Student: How does a nanobody grip a site where a strand's polar backbone lies beside the greasy side chains of a helix and a loop? The target is an ATP-binding protein from Streptomyces: MDESSGDRGLGRPGAAPALETSLTLDGDGSRIAQARHLAAAFLTKVKAECGTPVAADTVQIVQLIVSELVTNARKYAPGPALLRLRTTGPVLRVELWDSNPVLPAAEAPDPSRIRRHGLEIVAALARAITVEQTSVGKRITADVTLATA

The starting nanobody is: DVQLVESGGGLVQPGGSLRLSCAASGFTFSDRAMGWFRQAPGKEREFIGAINDDGKIIYYAVSEKGRFTISRDNSKNTLYLQMNSLRPEDTAVYYCAAWSADGVRITEDGVAYWGQGTLVTVSS

In silico complex, binder last:
């Protein structure tokens, strides 16, 4: 029994089955390697069970997105977090739930800084990012196109 | 001069939908984060959500989960708010907001320009 299930929109008749997986991110421990492995394994399962074609570099793109989201949560939202991957068709939805309800600010570029903010990196790789406040934190969602056909 | 002009407000029954538009002029629209606020009578102005300059990052307040969608069309200098499943408590004046070009805070204090507002009334 999938305790994370309950979205009626994902169970519509005739739709491809929803697949999902999740990883709990506890405290100060980093699970970036686990999150990257989870992403690769999930996309393999999507190819095998749903028949969705996954472009050759899409696995690497999803792994980068997952790495940046986990890094963002470690840096800006210490505390419990949940990483969830799910698919409803040709789109992969990567969700990160954290424990800090403060919305991230987009800061002006600083020429003295070497790296960009993690959400800007995710925005360059995903088709869209949504940040939604929750009662105890926020949910960051990145949508990645798996197949256009 | 800078103008933000909201339209699309009006009277709608509970459960209905409205699409608000905000036409912008007098500044480079594609360089600015844009957003929506609302103010019901006797209440403080409430943040609804915001969208970054290229439209790839969208922020939503907790109270509007799933019912409202923010989008923008930089070729038309227009910001949109699609409101679905409207409820009487959504009755308010809805304001378009633009943040400064160098501003990065998605807060009410960081808003550089406000529209005049459009009234949405949700009543049977």
């Amino acid at each position: 029994m999938d305790e994370s299930s309950g979205d009626r929109g994902l169970g519509r008749p005739g739709a491809a089955p929803a697949l999902e997986t999740s990883l709990t991110l506890d405290g100060d421990g980093s699970r970036i390697a686990q999150a990257r492995h989870l992403a690769a394994a999930f996309l393999t399962k999507v190819k095998a069970e749903c028949g969705t074609p996954v472009a050759a570099d899409t696995v690497q793109i999803v792994q980068l997105i997952v790495s940046e989201l986990v890094t963002n949560a470690r840096k800006y939202a210490p505390g419990p977090a949940l990483l969830r991957l799910r698919t409803t068709g040709p789109v992969l939805r990567v969700e990160l739930w954290d424990s800090n309800p403060v919305l991230p600010a987009a800061e002006a570029p600083d020429p003295s800084r070497i790296r960009r903010h993690g959400l800007e990196i995710v925005a360059a790789l995903a088709r869209a990012i949504t940040v939604e406040q929750t009662s105890v934190g926020k949910r960051i969602t990145a949508d990645v196109t798996l197949a256009t056909a | 001069d800078v103008q933000l002009v909201e339209s699309g407000g009006g009277l709608v029954q509970p459960g209905g939908s409205l699409r608000l538009s905000c036409a912008a002029s007098g500044f480079t629209f594609s360089d600015r984060a844009m957003g929506w606020f609302r103010q019901a009578p006797g209440k403080e102005r409430e943040f609804i959500g915001a969208i970054n300059d290229d439209g790839k990052i969208i922020y939503y307040a907790v109270s509007e989960k799933g019912r409202f969608t923010i989008s923008r069309d930089n070729s038309k200098n227009t910001l949109y708010l699609q409101m679905n499943s409207l409820r009487p408590e959504d009755t308010a004046v809805y304001y378009c907001a633009a943040w400064s070009a160098d501003g990065v805070r998605i807060t009410e204090d960081g808003v550089a320009y406000w529209g005049q507002g459009t009234l949405v009334t949700v009543s049977s």

Tutor: It must replace water's hydrogen bonds while fitting the nonpolar surface. The structures and binding changes we discuss are all computed, not measured. Numbering is sequential along each chain, with no antibody scheme.

Student: Take the binder with glutamine in place of Lys56 and threonine in place of Ile58, both in CDR2. Is binding up, down or flat?

Tutor: Down, by prediction. Originally, Lys56 rests against target Ala123, and both positions form backbone hydrogen bonds with the target's strand. The mutant has no reliable pose, so the cause is unclear. The start remains the working design.

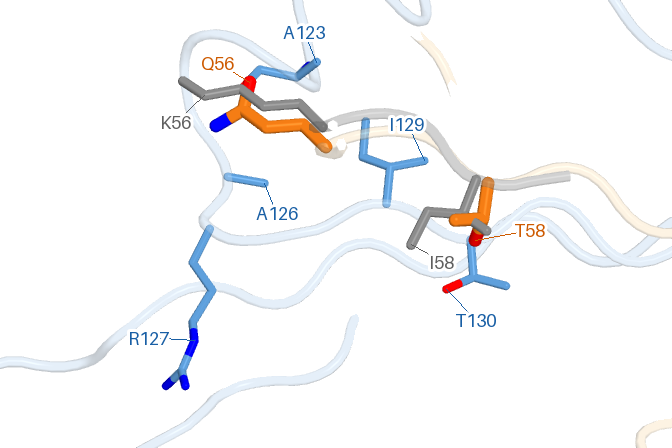
Glutamine in place of Lys56 and threonine in place of Ile58 near target Ala123, Ile129 and Thr130, with old side chains gray, new ones orange and target residues blue. These views use one predicted model apiece and draw its polar contacts as dashes; only those that persist from model to model count as bonds in the text.

Student: Does arginine in place of Val104, in CDR3, strengthen or weaken binding?

Tutor: It is predicted to strengthen it, and joins the working design. Valine's backbone bonds to target Ala106, whereas arginine only grazes target Ala105, Ala106 and Glu107. These contacts don't explain the gain.

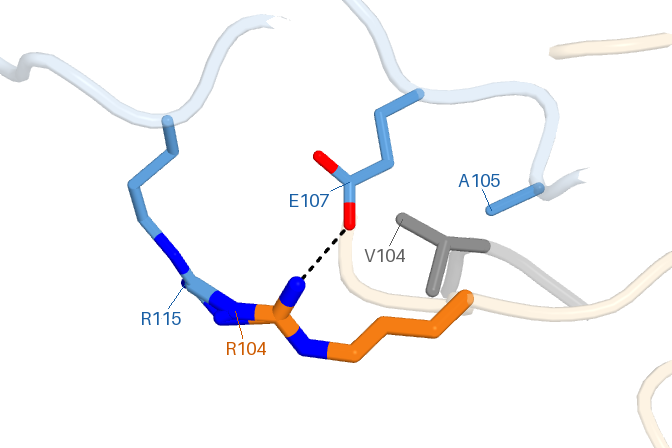
Arginine in place of Val104 near target Ala105, Glu107 and Arg115, with the old binder laid onto the new pose.

Student: Which way do glycine in place of Asp53, in CDR2, and valine in place of Ile106, in CDR3, push binding?

Tutor: Downward in the model, so neither stays. Position 53 has no lasting target contact either way, and valine, like isoleucine, leans on target Leu103. The loss has no evident cause.

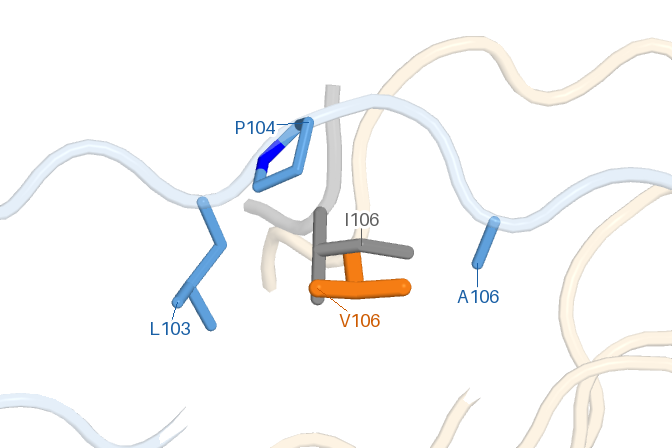
Valine in place of Ile106 near target Leu103, Pro104 and Ala106.

Student: Is alanine in place of Tyr59, in CDR2, a gain-of-binding swap?

Tutor: No, predicted binding falls sharply, and tyrosine stays. Its ring lies against target Leu103, Pro104 and Val131, bridging loop and strand. Alanine yields no dependable pose, probably because a methyl group cannot fill that space.

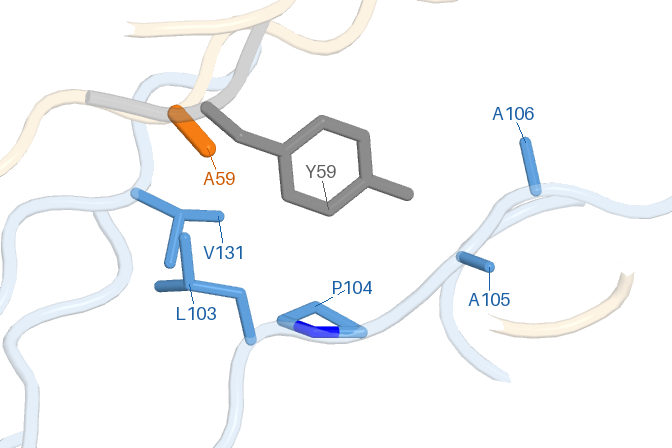
Alanine in place of Tyr59 near target Leu103, Pro104 and Val131.

Student: Up, down or flat for proline in place of Ile57 with histidine in place of Tyr59?

Tutor: Far down, as computed, so both are dropped. Binder Ile57 normally nestles against target Leu119, Glu120, Ala123 and Ile129, but this mutant cannot be placed confidently. Proline may distort CDR2, and histidine may cover tyrosine's nonpolar patch poorly; their effects can't be separated.

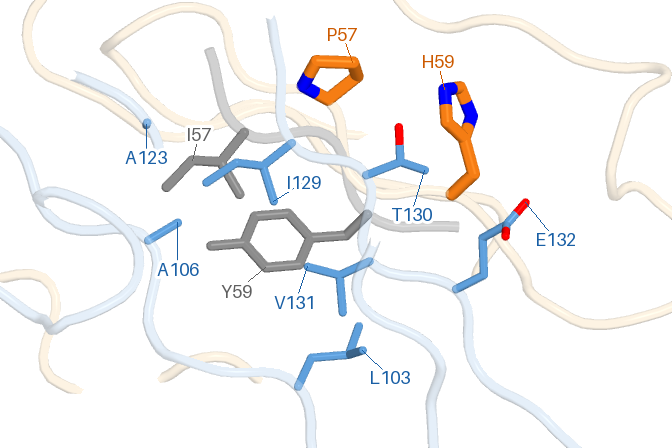
Proline in place of Ile57 and histidine in place of Tyr59, laid onto the earlier pose near target Leu103, Ala123, Ile129 and Val131.

Student: Does aspartate in place of Ile58 strengthen or weaken binding?

Tutor: Neither; predicted binding stays about the same, and isoleucine remains. The backbone bonds to target Ile129 and Val131 persist, while aspartate adds packing and a hydrogen bond with target Thr130. The cost of stripping water from its charge may cancel that benefit.

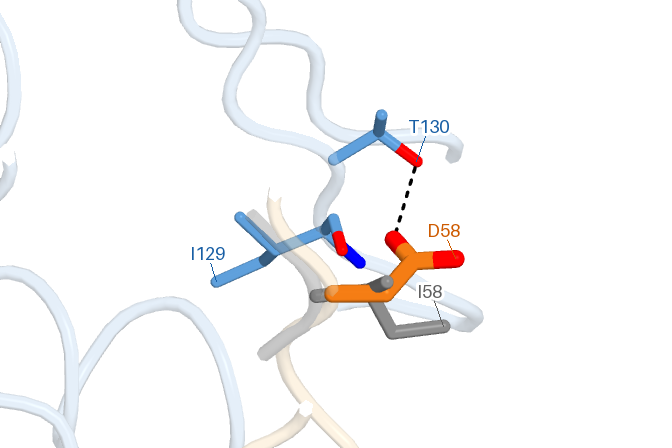
Aspartate in place of Ile58 beside target Ile129 and Thr130.

Student: In which direction does threonine in place of Ile58, alone, push binding?

Tutor: Upward, by prediction, and it is kept. Threonine preserves the backbone pairing and also hydrogen-bonds to target Thr130, while binder Lys56 gains a bond to target Ala123's backbone. Being uncharged and beta-branched, threonine plausibly suits a strand better than aspartate does. That casts suspicion on glutamine in the first mutant.

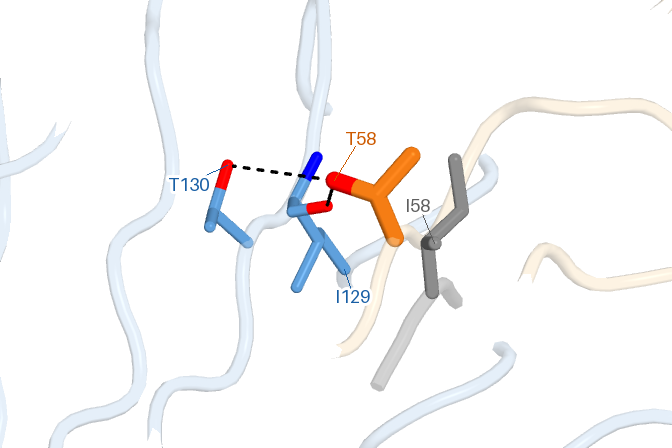
Threonine in place of Ile58 beside target Ile129 and Thr130.

Student: Does the mutant with tyrosine in place of Lys56 and methionine in place of Tyr59 gain binding?

Tutor: No, it suffers a large predicted loss and is set aside. In the working design, Lys56 and Tyr59 hydrogen-bond to the target's backbone at Ala123 and Pro104, respectively. The replacements may fail to reproduce those bonds, but there is no trustworthy pose to check.

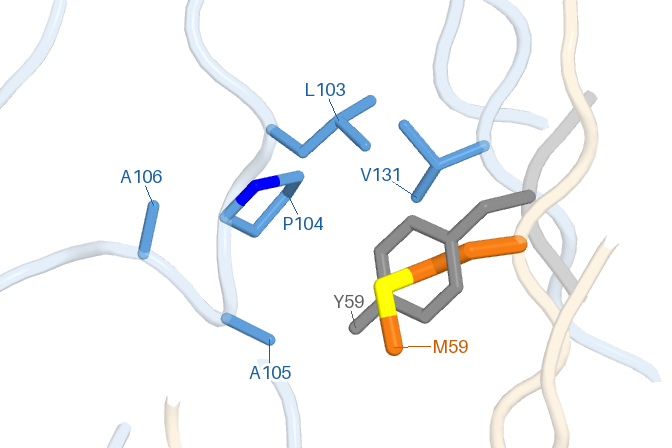
Methionine in place of Tyr59 near target Leu103, Pro104 and Val131.

Student: And valine in place of Ile106 by itself: up, down or flat?

Tutor: Down in the model, so it isn't adopted. Valine still touches target Leu103, but loses the backbone bond to it and the packing against target Ala105. Neighbouring binder Arg105 also leaves target Val102, suggesting that this CDR3 sits less snugly.

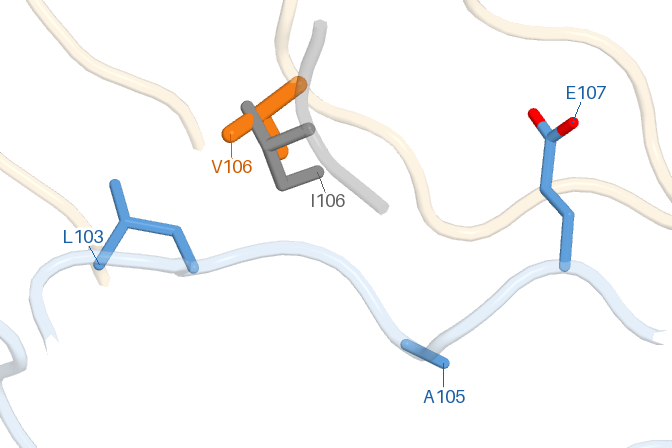
Valine in place of Ile106 near target Leu103, Ala105 and Glu107.

Student: Does isoleucine in place of Ala33, in CDR1, with valine in place of Ile106 strengthen or weaken binding?

Tutor: It is predicted to weaken it greatly, and the working design stands. Ala33 has no stable target contact, and the mutant finds no convincing pose. Since valine alone costs less, the added bulk at 33 seems poorly accommodated in this setting.

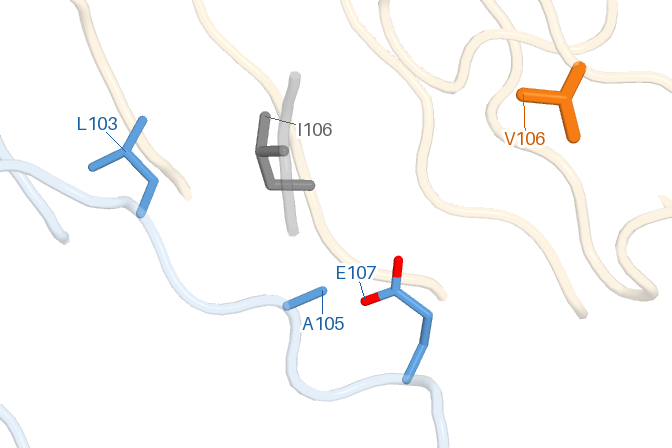
Valine in place of Ile106, laid onto the earlier pose near target Leu103, Ala105 and Glu107.

Student: Where do methionine in place of Lys56 and aspartate in place of Thr58 push binding?

Tutor: Steeply downward, as computed; neither is kept. The pose becomes uncertain, which doesn't happen with aspartate alone. That implicates methionine, perhaps because it lacks lysine's amino group for bonding to target Ala123's backbone.

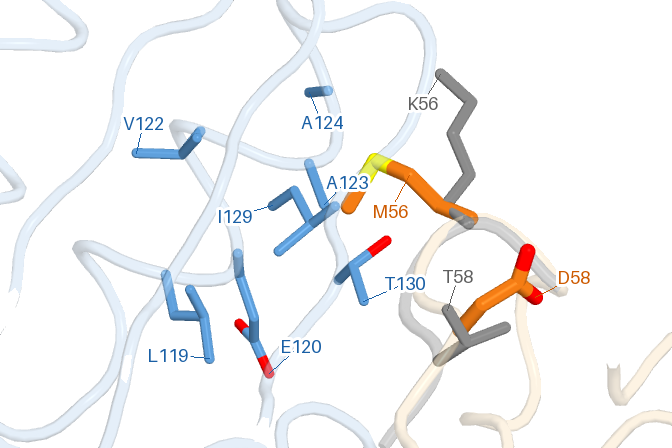
Methionine in place of Lys56 and aspartate in place of Thr58, laid onto the earlier pose near target Ala123, Ile129 and Thr130.

Student: Is there a gain from histidine in place of Asn52, in CDR2, with phenylalanine in place of Ile106?

Tutor: No, modelled binding drops, so both go. Neither residue at 52 holds the target steadily, and phenylalanine gives up isoleucine's grip on target Leu103 and Ala105. The binder shifts, gaining a salt bridge from its Glu64 to target Arg8 but losing Tyr59's bond to target Pro104. Phenylalanine may be too bulky, though histidine could contribute.

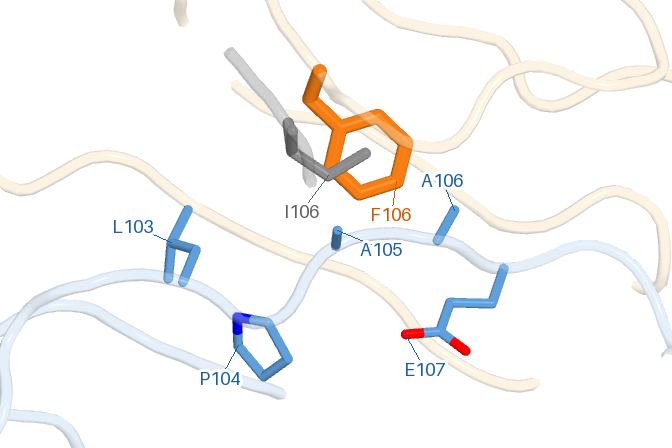
Phenylalanine in place of Ile106 near target Leu103, Pro104 and Ala105.

Student: Up, down or flat for isoleucine in place of Arg105 with valine in place of Ile106?

Tutor: Up, by prediction, and both enter the working design. Whereas arginine touches target Val102, isoleucine lies against target Ala105 and pairs with its backbone. Valine contacts target Leu103 and Ala106. Because valine alone is harmful, the credit points to Ile105, whose branching may favor an extended backbone.

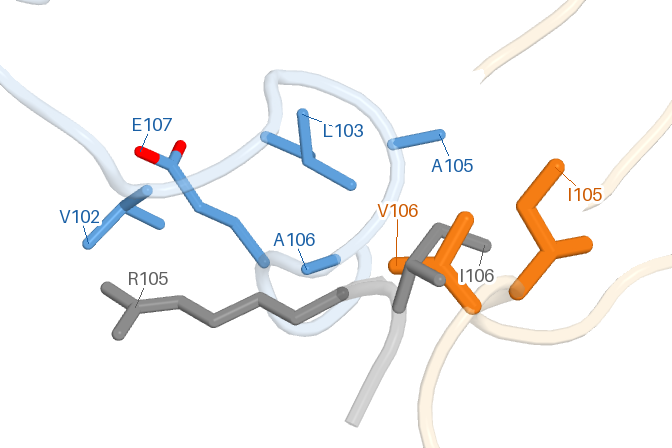
Isoleucine in place of Arg105 and valine in place of Ile106 near target Val102, Leu103, Ala105 and Ala106.

Student: Do isoleucine in place of Ala33 and alanine in place of Gly103, in CDR3, strengthen or weaken binding?

Tutor: They are predicted to strengthen it, and both stay. Ile33 now reaches target Ala105, while position 103 trades a faint touch on target Pro109 for one on that same alanine. Binder Tyr59 regains its bond to target Pro104, and binder Arg104 pairs with target Ala105's backbone. Neither swap earns sole credit, but the altered CDR3 may now make room for Ile33.

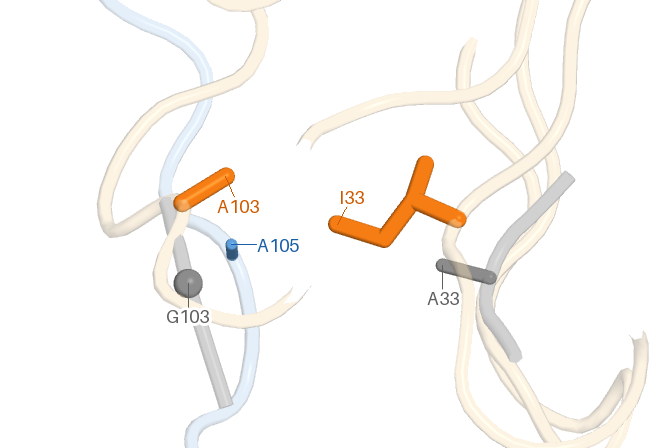
Isoleucine in place of Ala33 and alanine in place of Gly103 beside target Ala105.

Student: In which direction does tyrosine in place of Val106 push binding?

Tutor: Far downward in the model, so valine stays. Tyrosine still meets target Ala105 but loses both packing and backbone bonding with target Leu103. Binder Ile33 and Ile105 lose their packing too, as though the ring pries the loops apart.

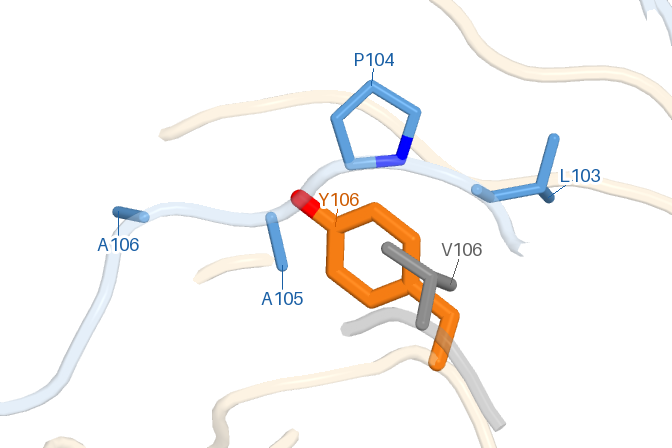
Tyrosine in place of Val106 near target Leu103, Pro104 and Ala105.

Student: Which design comes out best?

Tutor: The one carrying Ile33, Thr58, Ala103, Arg104, Ile105 and Val106, with a confidently modelled interface and far better predicted binding than the start: DVQLVESGGGLVQPGGSLRLSCAASGFTFSDRIMGWFRQAPGKEREFIGAINDDGKITYYAVSEKGRFTISRDNSKNTLYLQMNSLRPEDTAVYYCAAWSADARIVTEDGVAYWGQGTLVTVSS

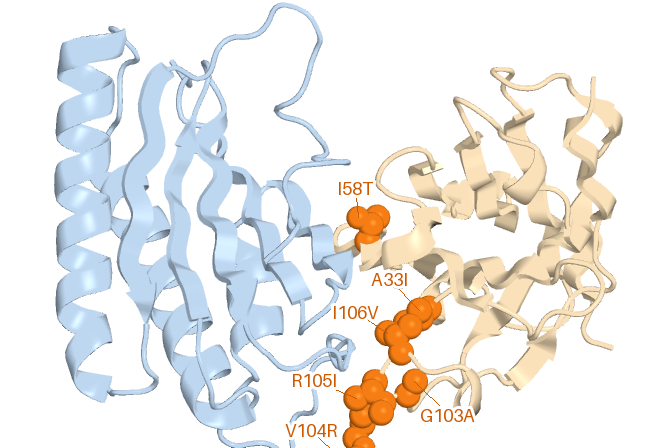
The whole final complex, with the target pale blue, the binder pale orange and side chains that differ from the start as orange spheres.

Student: So what does this target want from a binder?

Tutor: The predictions favor backbone pairing flanked by close nonpolar packing. Binder positions 56, 58 and 60 pair with the target's strand at Ile129, Val131 and Gln133. Lysine is favored at 56, reaching the target helix's backbone, and threonine at 58, although its bond to target Thr130 is absent from the final model. Binder Ile57 supplies an aliphatic contact between helix and strand, Tyr59 an aromatic bridge to the loop, and framework Phe47, Tyr60 and Val62 further packing.

Along the target's loop, from Val102 to Ala105, the models favor branched aliphatic residues at binder positions 33, 105 and 106. These are best judged together, since Ile33 and Val106 fare well only with other CDR3 swaps. Avoid aromatic rings at 106, and avoid replacing Lys56 or Tyr59: every mutant that does either loses predicted binding.